# Mutating a helical minibinder against an Echinococcus conserved protein

The starting design is a 74-residue minibinder with three helices, set against an Echinococcus protein known as "expressed conserved protein". The target sequence may cover only one domain of it.

Target: MPLFIHWLVRFNKIDDFIRCWGDLEGHQSERALADLLMEQSRELLQEVFASSAGLPILPRVLKCLLTASSEDPQRVINTLQAISSSENFELVALFLSDEEKTLINRIFEVLENSTVTPINSCLRKQWNPA

Starting binder: SEEELKKLFKKKAELLEDLLEKFAKRGEGDIDEKIEEAVKLFIKLMSKDFKSETSKKQIDEFAEKQKKALKENQ

A model of the two together, with the target as the first chain:
């Protein structure tokens, strides 16, 4: 498979994105996967995480976003906003694992240290409902 | 239309079922508490989108079915 990192792909269909993610997960760095994720449209991310298709990949998605948080904080923020704006995200957030909650807290800590502008409190609440 | 509403309900119900299954497989925390919390939130979210008396009945029936199914698996 040619290296994906030379040109970033935008997907229009959930199945295509999930398949590509699965194919690359064991072969690409977490930062390369973060770049792939951050290139996706808001609409695609909302559809993935409004369905159950996003549930299995969420822990890895968060690990990947953590690696980009210091160098590309605005793109990480935009991606988190896209995911949390998905329909039913409040329900998904109720089921976040301890691992996912830890990753989320780490991401926000890095983002707050990496941006001049304070992080939107609504975004923090969406990802930390308790 | 009722057909569109029924399809939307089924899609959201499937998401809730998958979330509860993911949680149960982890074996962490109090499953009964999580079920109750999830059912309450599901009813709240569905009630915003589905305001007819038929929809409210379907939401309540789904919630009771989920509670019974999870108790039987314990």
């Amino acid at each position: 498979m040619p290296l994906f990192i030379h040109w970033l792909v935008r997907f229009n269909k959930i199945d295509d994105f999930i398949r590509c993610w699965g194919d690359l997960e064991g072969h690409q760095s977490e930062r390369a996967l973060a770049d792939l994720l951050m290139e996706q449209s808001r609409e695609l991310l909302q559809e993935v995480f409004a369905s159950s298709a996003g549930l299995p990949i969420l822990p890895r998605v968060l690990k990947c976003l953590l690696t980009a948080s210091s160098e590309d904080p605005q793109r990480v923020i935009n991606t988190l906003q896209a995911i949390s704006s998905s329909e039913n995200f409040e329900l998904v957030a109720l089921f976040l694992s301890d691992e996912e909650k830890t990753l989320i807290n780490r991401i926000f800590e890095v983002l707050e240290n990496s941006t001049v502008t304070p992080i939107n409190s609504c975004l923090r609440k969406q990802w930390n409902p308790a | 239309s009722e057909e569109e509403l029924k399809k939307l309900f089924k899609k959201k119900a499937e998401l809730l079922e998958d979330l509860l299954e993911k949680f149960a497989k982890r074996g962490e925390g109090d499953i009964d508490e999580k079920i109750e919390e999830a059912v309450k939130l599901f009813i709240k979210l569905m009630s915003k989108d589905f305001k007819s008396e038929t929809s409210k009945k379907q939401i309540d029936e789904f919630a009771e079915k989920q509670k019974k199914a999870l108790k039987e698996n314990q």

All structures and binding effects here are computed by a predictive model, and none is measured.

The binder meets the target with helices 1 and 2. At the center, binder L19 rests against target L55, L91, V92 and F95. Binder L16, L20, F23 and A38 also surround target F95, while binder L41 and L45 lie against target L91.

Polar contacts line the rim. Binder K12 forms a salt bridge with target E87 and a hydrogen bond with target N88. Binder D18 hydrogen bonds to target S52, and binder R26 and K34 bond to the backbone of target F95 and L94, respectively. In a binder loop, E28 sits near another acid, target D98.

Each step mutates the binder that is best so far, the current lead.

## 1. L20W/F42R

Introduced into the binder, L20W/F42R gives a predicted affinity that is badly compromised. Binder L20 in helix 1 lies against target F95, and binder F42 in helix 2 only grazes target L91. The variant has no reliable placement on the target. Tryptophan may crowd F95, or arginine may put a charge in greasy surroundings, but the pair can't be separated. The starting design stays.

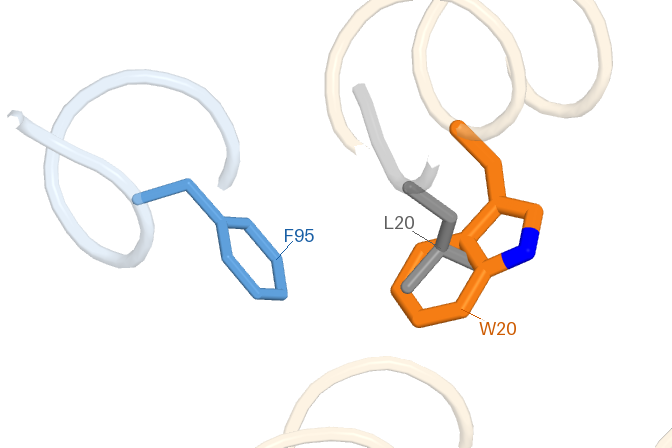
L20W beside target F95, with the old side chain in gray, the new one in orange and target residues in blue. The close-ups each come from a single predicted structure, whose polar contacts are dashed; only those that persist from model to model count as bonds in the text.

## 2. F62R

Against the current lead, the F62R variant wins on predicted affinity by a wide margin. Position 62 is in helix 3, and neither side chain keeps up any contact with the target. Elsewhere, binder L45 now touches target E90, and binder K48 forms a salt bridge with it. The effect is presumably indirect, perhaps through how the helices settle together. F62R is carried forward.

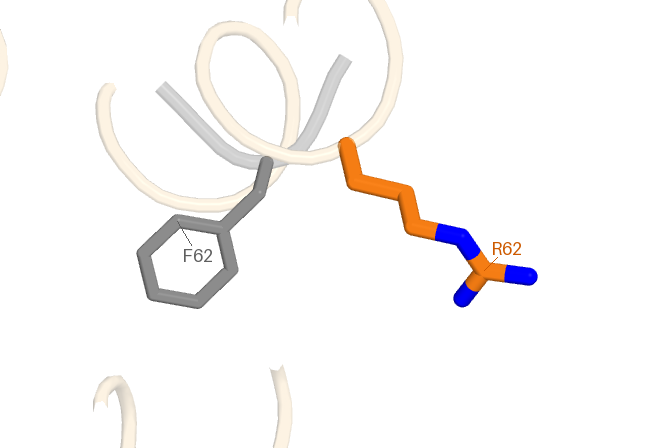
F62R, with the old binder laid onto the new pose and no target residue near enough to draw.

## 3. F23K/N73A

The F23K/N73A variant looks like neither a better nor a worse binder than the current lead in the model. Lysine at position 23 leans on target F95 as phenylalanine does, probably through the hydrocarbon part of its side chain, so an aromatic ring seems optional. Position 73, in helix 3, is off the interface either way. Neither mutation is kept.

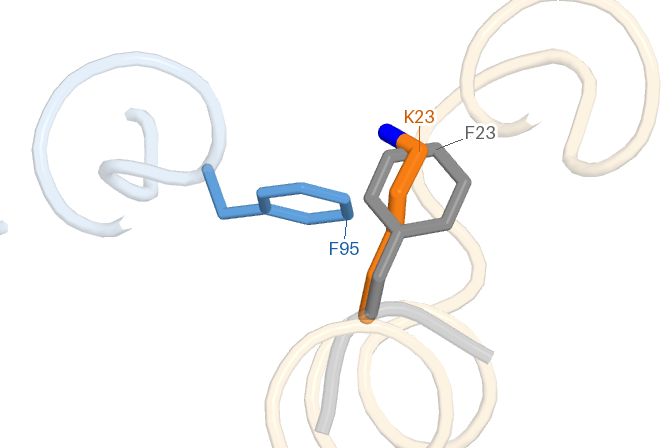
F23K next to target F95.

## 4. D49G

With D49G, predicted affinity is conserved. Binder D49 in helix 2 sits near the like charge of target E87, and glycine leaves no contact there. Removing a repulsion sounds useful, but this one may be weak, or glycine's poor helix propensity may cancel the benefit. D49 stays.

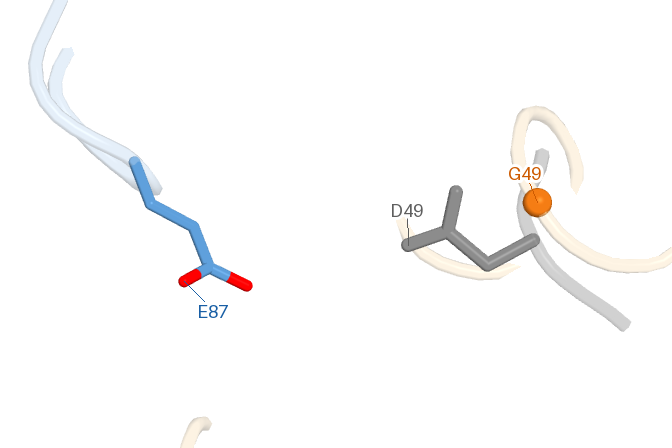
D49G near target E87.

## 5. K11F/L20V

K11F/L20V beats the current lead on predicted affinity. Binder K11 in helix 1 makes no lasting contact, whereas phenylalanine reaches target A50 and S51, extending the covered surface. Valine at position 20 keeps leucine's contact with target F95 using a smaller side chain.

Further off, binder E28 now rests against target D98 and hydrogen bonds to its backbone, while binder L41 loses touch with target L94. Neither mutation can claim the gain alone, and both go forward.

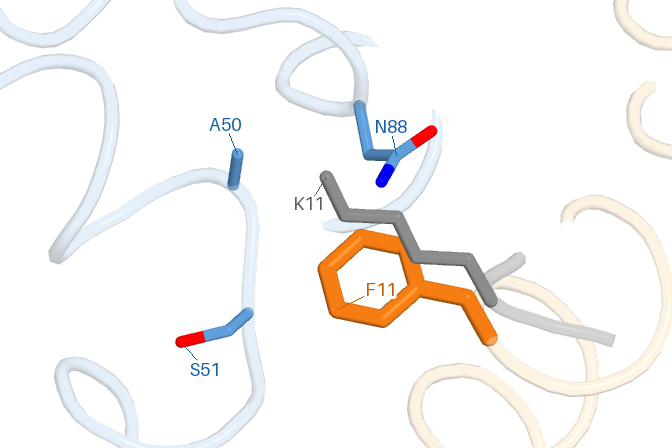
K11F with target A50, S51 and N88.

## 6. L19I/L41D

The L19I/L41D variant looks like a far worse binder than the current lead, and the model can't settle on a pose. Binder L19 fills the hydrophobic center, and binder L41 lies against target E90 and L91. Isoleucine branches closer to the backbone and may fit the center poorly, while aspartate would put a negative charge beside both an acid and a leucine. Either could be responsible, and both are dropped.

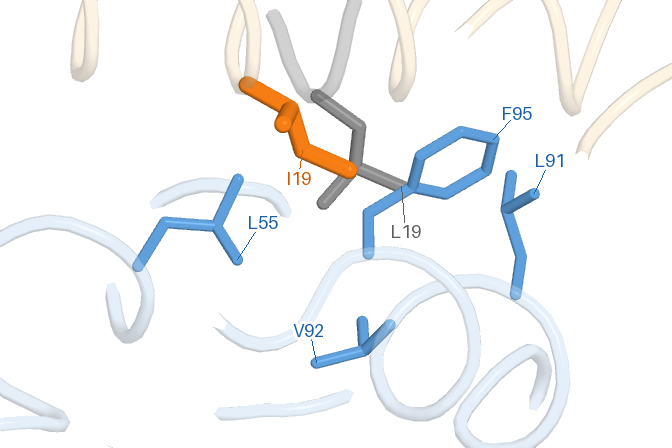
L19I among target L55, L91, V92 and F95.

## 7. L19M/E28S

L19M/E28S sharply compromises predicted affinity, again leaving no trustworthy pose. Methionine is hydrophobic but longer and floppier than the leucine nestled among target L55, L91, V92 and F95. Serine is probably too short to reproduce binder E28's contacts with target S97 and D98. Position 19 is a suspect once more, though again it isn't changed alone. The lead is unchanged.

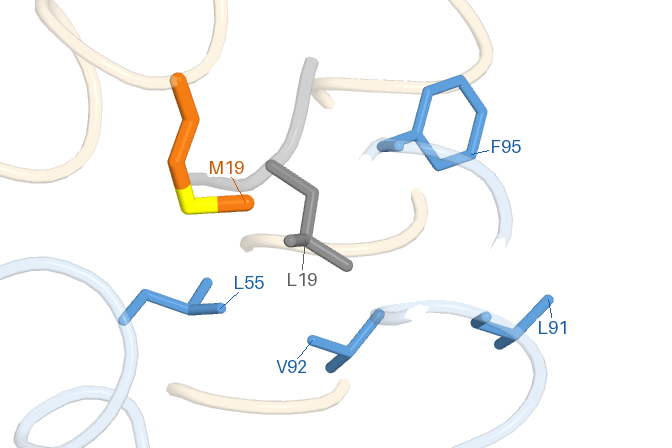
L19M facing target L55, L91, V92 and F95.

## 8. K22G/E28K

Against the current lead, the K22G/E28K variant loses on predicted affinity. Binder K22 only brushes target L55 and P56, and glycine gives up even that. Lysine at position 28 turns the like-charge pairing with target D98 into a salt bridge, but loses glutamate's backbone hydrogen bond and its snug contact with target S97 and D98. Glycine may also weaken helix 1. The new salt bridge doesn't ensure a net gain, and the pair is discarded.

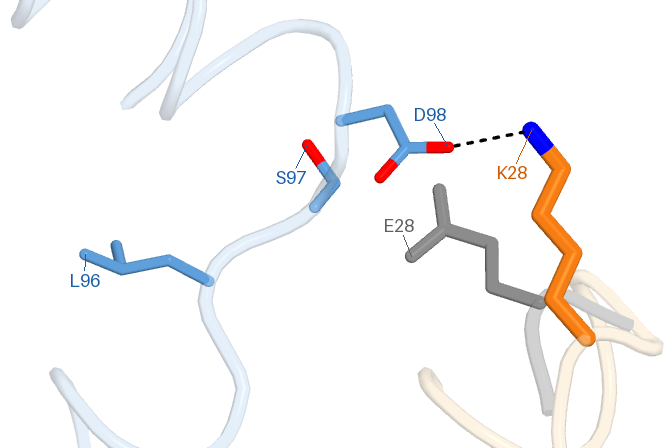
E28K alongside target L96, S97 and D98.

## 9. K22R/L41I

The K22R/L41I variant is predicted to bind better than the current lead. Where lysine only skims the surface, arginine at position 22 lies against target L55 and hydrogen bonds to its backbone, a job that suits its long reach and guanidinium group. Isoleucine at position 41 keeps the contacts with target E90 and L91 and recovers target L94. Binder K44 also gains a salt bridge with target E90. Both mutations plausibly contribute, and both join the lead.

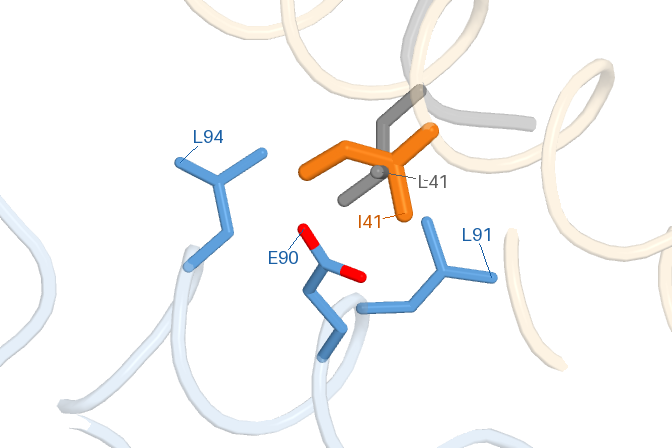
L41I against target E90, L91 and L94.

## 10. F11K/E28D

Introduced together, F11K/E28D leave predicted affinity about where it is. Going back to lysine removes binder F11's contact with target A50 and S51. The shorter aspartate stays near the charge of target D98 but lacks glutamate's close contacts and backbone hydrogen bond. Unless the two mutations offset each other, none of these interactions seems essential. The lead keeps F11 and E28.

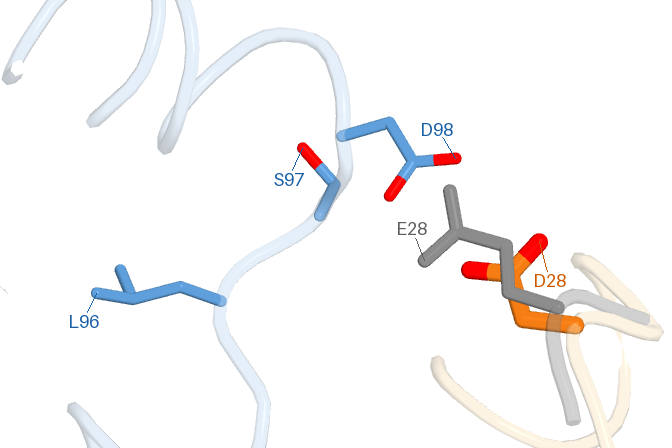
E28D near target L96, S97 and D98.

## 11. A38G

The A38G variant ties with the current lead on predicted affinity. Binder A38 in helix 2 sets its methyl group against target F95, whereas glycine makes only glancing contact with target L91, L94 and F95. Binder K34 also ends up near the like charge of target K101. The methyl appears dispensable, but removing it gains nothing, so A38 stays.

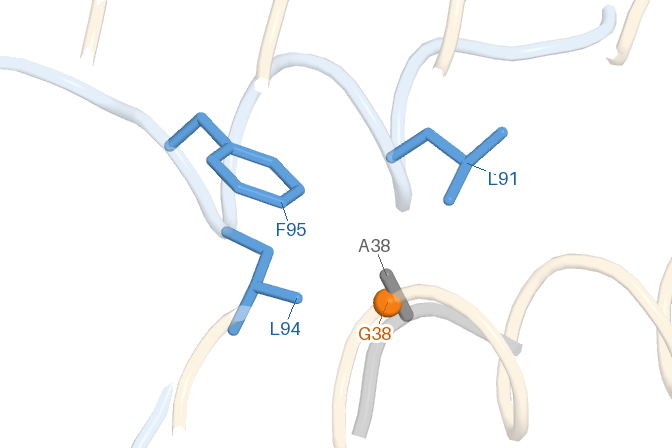
A38G opposite target L91, L94 and F95.

## 12. D18N/E28R

D18N/E28R looks like a worse binder than the current lead in the prediction. Asparagine at position 18 preserves aspartate's contact and hydrogen bond with target S52. Arginine at position 28 only grazes target D98, giving up glutamate's closer fit. Binder R26 also loses its bond to the backbone of target F95, and binder L15 loses target S51. Position 28 is the likelier cause, although the lost charge at 18 could matter. Neither is adopted.

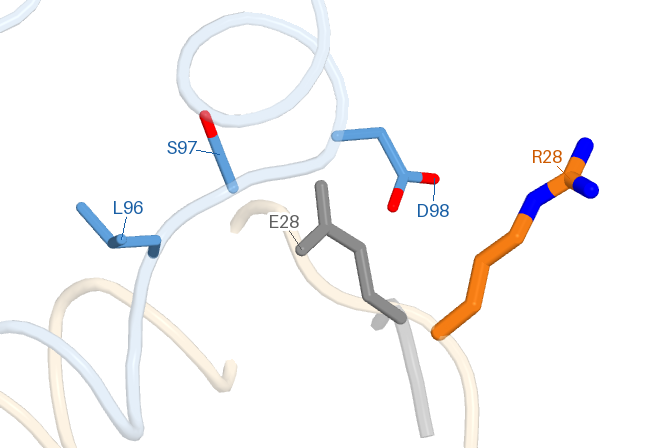
E28R beside target L96, S97 and D98.

## 13. L8A

With L8A in the binder, predicted affinity holds level. Position 8 is early in helix 1, and neither leucine nor alanine engages the target. Alanine suits a helix, so a neutral result is unsurprising. The lead retains L8.

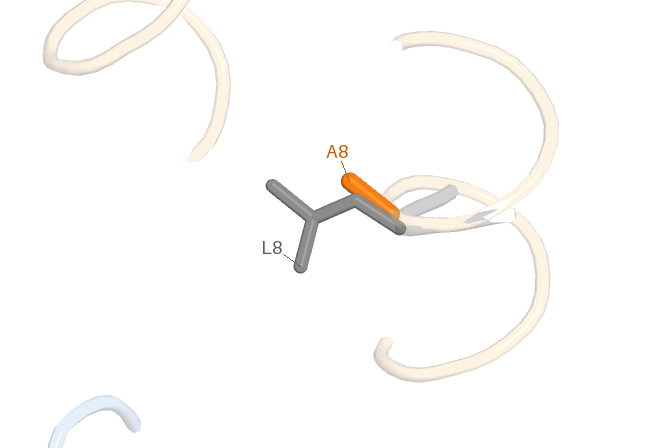
L8A, with no target residue close enough to be shown.

## 14. L19G/V20T

Against the current lead, L19G/V20T loses heavily on predicted affinity, and no dependable pose emerges. Glycine removes the whole side chain that meets target L55, L91, V92 and F95. Threonine resembles valine in shape but brings a hydroxyl to the contact with target F95. Together they probably leave the hydrophobic center hollow and more polar. Both are rejected.

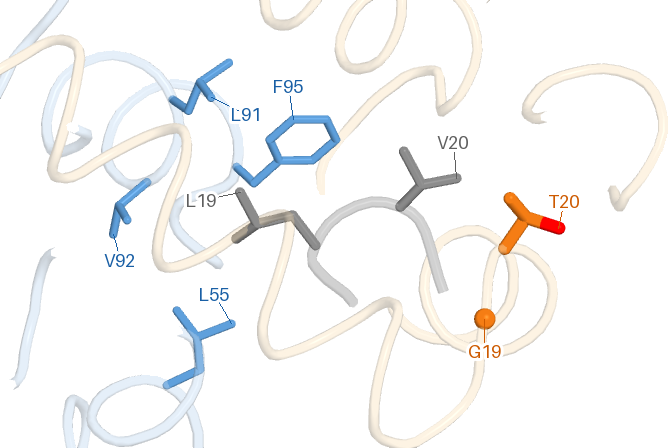
L19G/V20T with target L55, L91, V92 and F95, the variant laid onto the earlier design's pose.

## 15. K12Q/E37I

The K12Q/E37I variant is expected to bind far worse than the current lead, and its placement is uncertain. Glutamine can hydrogen bond, as binder K12 does with target N88, but can't replace the salt bridge with target E87. Binder E37 lies against target L94, where isoleucine might seem a natural match, though its branched shape may not fit. Losing the salt bridge is a plausible but unisolated cause. The lead stands.

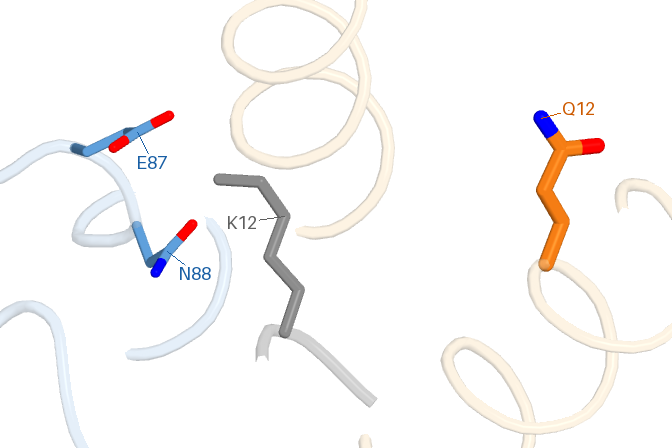
K12Q near target E87 and N88, with the variant superimposed on the earlier design's pose.

## 16. F11L/E28I

Introduced into the binder, F11L/E28I compromises predicted affinity. Leucine at position 11 doesn't maintain phenylalanine's contact with target A50 and S51, and isoleucine at position 28 falls away from target S97 and D98. Since step 10 gives up the F11 contact at no evident cost, suspicion falls on position 28. Neither mutation is kept.

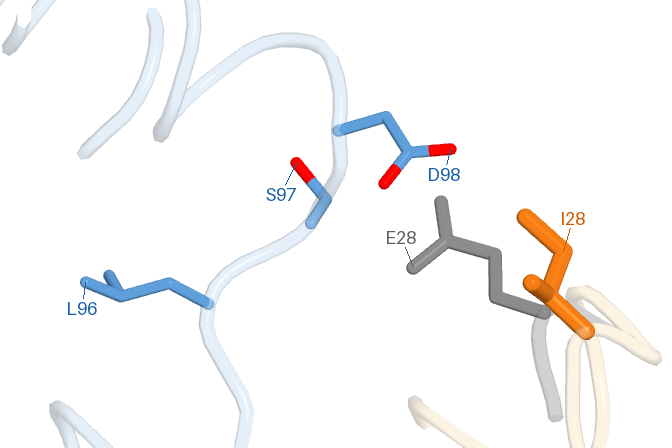
E28I, from the F11L/E28I variant, near target L96, S97 and D98.

## 17. E14S/L45F

The E14S/L45F variant trails the current lead by a long way on predicted affinity. Serine drops binder E14's faint contact with target S52. Phenylalanine at position 45 touches more of the target than leucine does, adding N88 and E90 to L91. Meanwhile binder F11 loses target A50, and binder K34 approaches the like charge of target K101.

The ring may wedge the interface out of position, or serine may weaken helix 1, but the contacts don't account for so large a loss. Both are dropped.

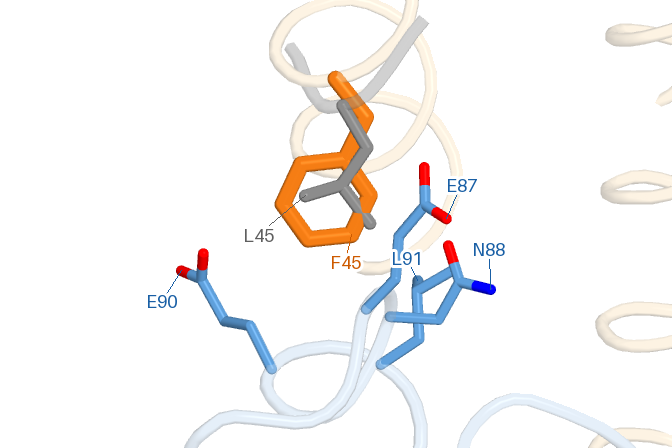
L45F among target E87, N88, E90 and L91.

## 18. E28I

On its own, E28I looks like a worse binder than the current lead in the model. Isoleucine only skims target D98, and glutamate's contact with target S97 and bond to the D98 backbone are gone. This mutation could therefore explain the loss in step 16.

The missing bond can't be the whole story, because aspartate lacks it too and ties in step 10. The loop may simply favor an acidic side chain, for reasons the contacts don't reveal. E28 stays.

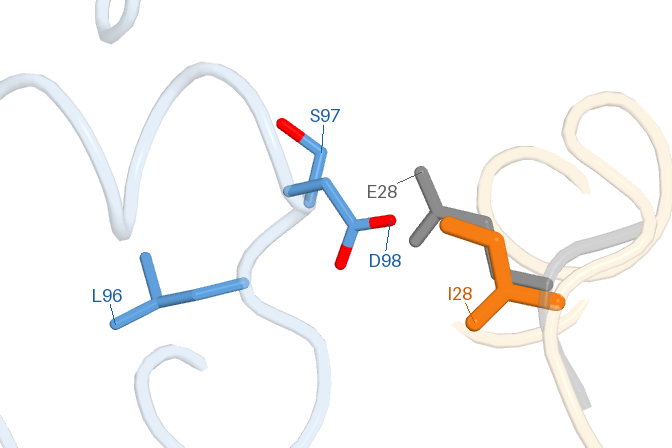
The single mutation E28I beside target L96, S97 and D98.

## 19. R22E/A38G

R22E/A38G lowers predicted affinity. Glutamate at position 22 loses arginine's contact with target L55, and its carboxylate can't donate a hydrogen bond to the backbone there. Glycine at position 38 again makes only light contact with target L91, L94 and F95. Because A38G alone is neutral in step 11, R22E is the probable cause. The lead is unchanged.

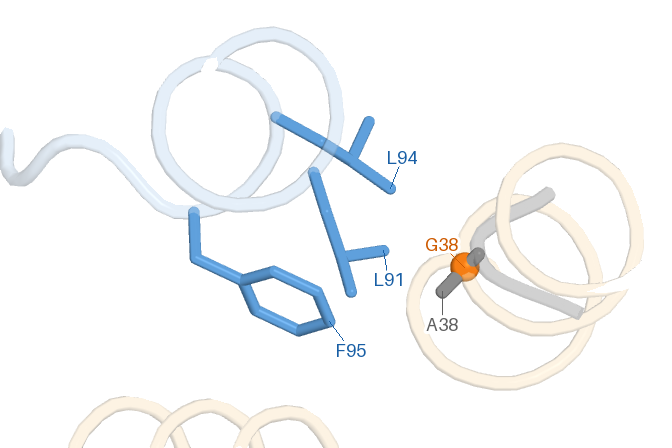
A38G, from the R22E/A38G variant, facing target L91, L94 and F95.

## The final design

The best design overall comes from step 9 and carries K11F/L20V/K22R/L41I/F62R. It is predicted to bind far better than the start, with a confidently modelled interface.

Final binder: SEEELKKLFKFKAELLEDLVERFAKRGEGDIDEKIEEAVKIFIKLMSKDFKSETSKKQIDERAEKQKKALKENQ

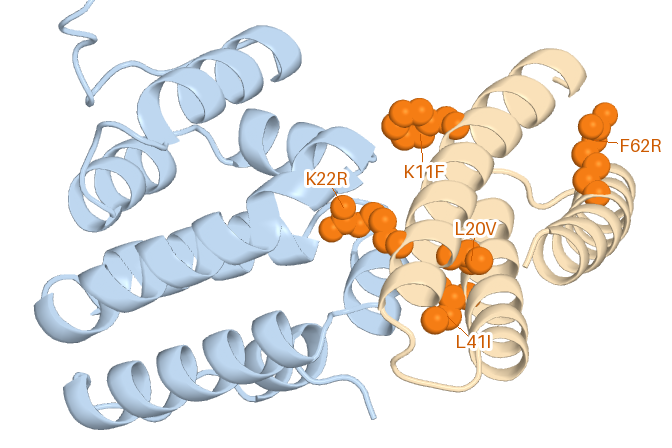
The whole final complex, with the target in pale blue, the binder in pale orange and side chains that differ from the start as orange spheres.

## What this target wants from a binder

The predictions favor hydrophobic cover over target L55, L91, V92, L94 and F95. Binder L19 is central, supported by L15, L16, V20, F23, A38, I41 and L45. Every variant that replaces L19 fares far worse, although each carries a second mutation. Medium-sized aliphatic side chains suit positions 20, 41 and 45, while variants with aromatics at 20 or 45, threonine at 20 or aspartate at 41 do badly, with the same caveat. Positions 11, 23 and 38 look more forgiving.

At the rim, the predictions favor positive residues facing the target's acids, with binder K12 at target E87 and binder K44 at target E90. They also favor long donors reaching the target backbone, namely binder R22, R26 and K34, and a hydrogen-bonding side chain at binder position 18 for target S52.

Binder position 28 does best as an acid despite neighboring target D98, so avoid flipping its charge or making it hydrophobic. Avoid an acid at position 22 as well. Finally, the model strongly prefers arginine to phenylalanine at binder position 62, even though neither holds a contact with the target.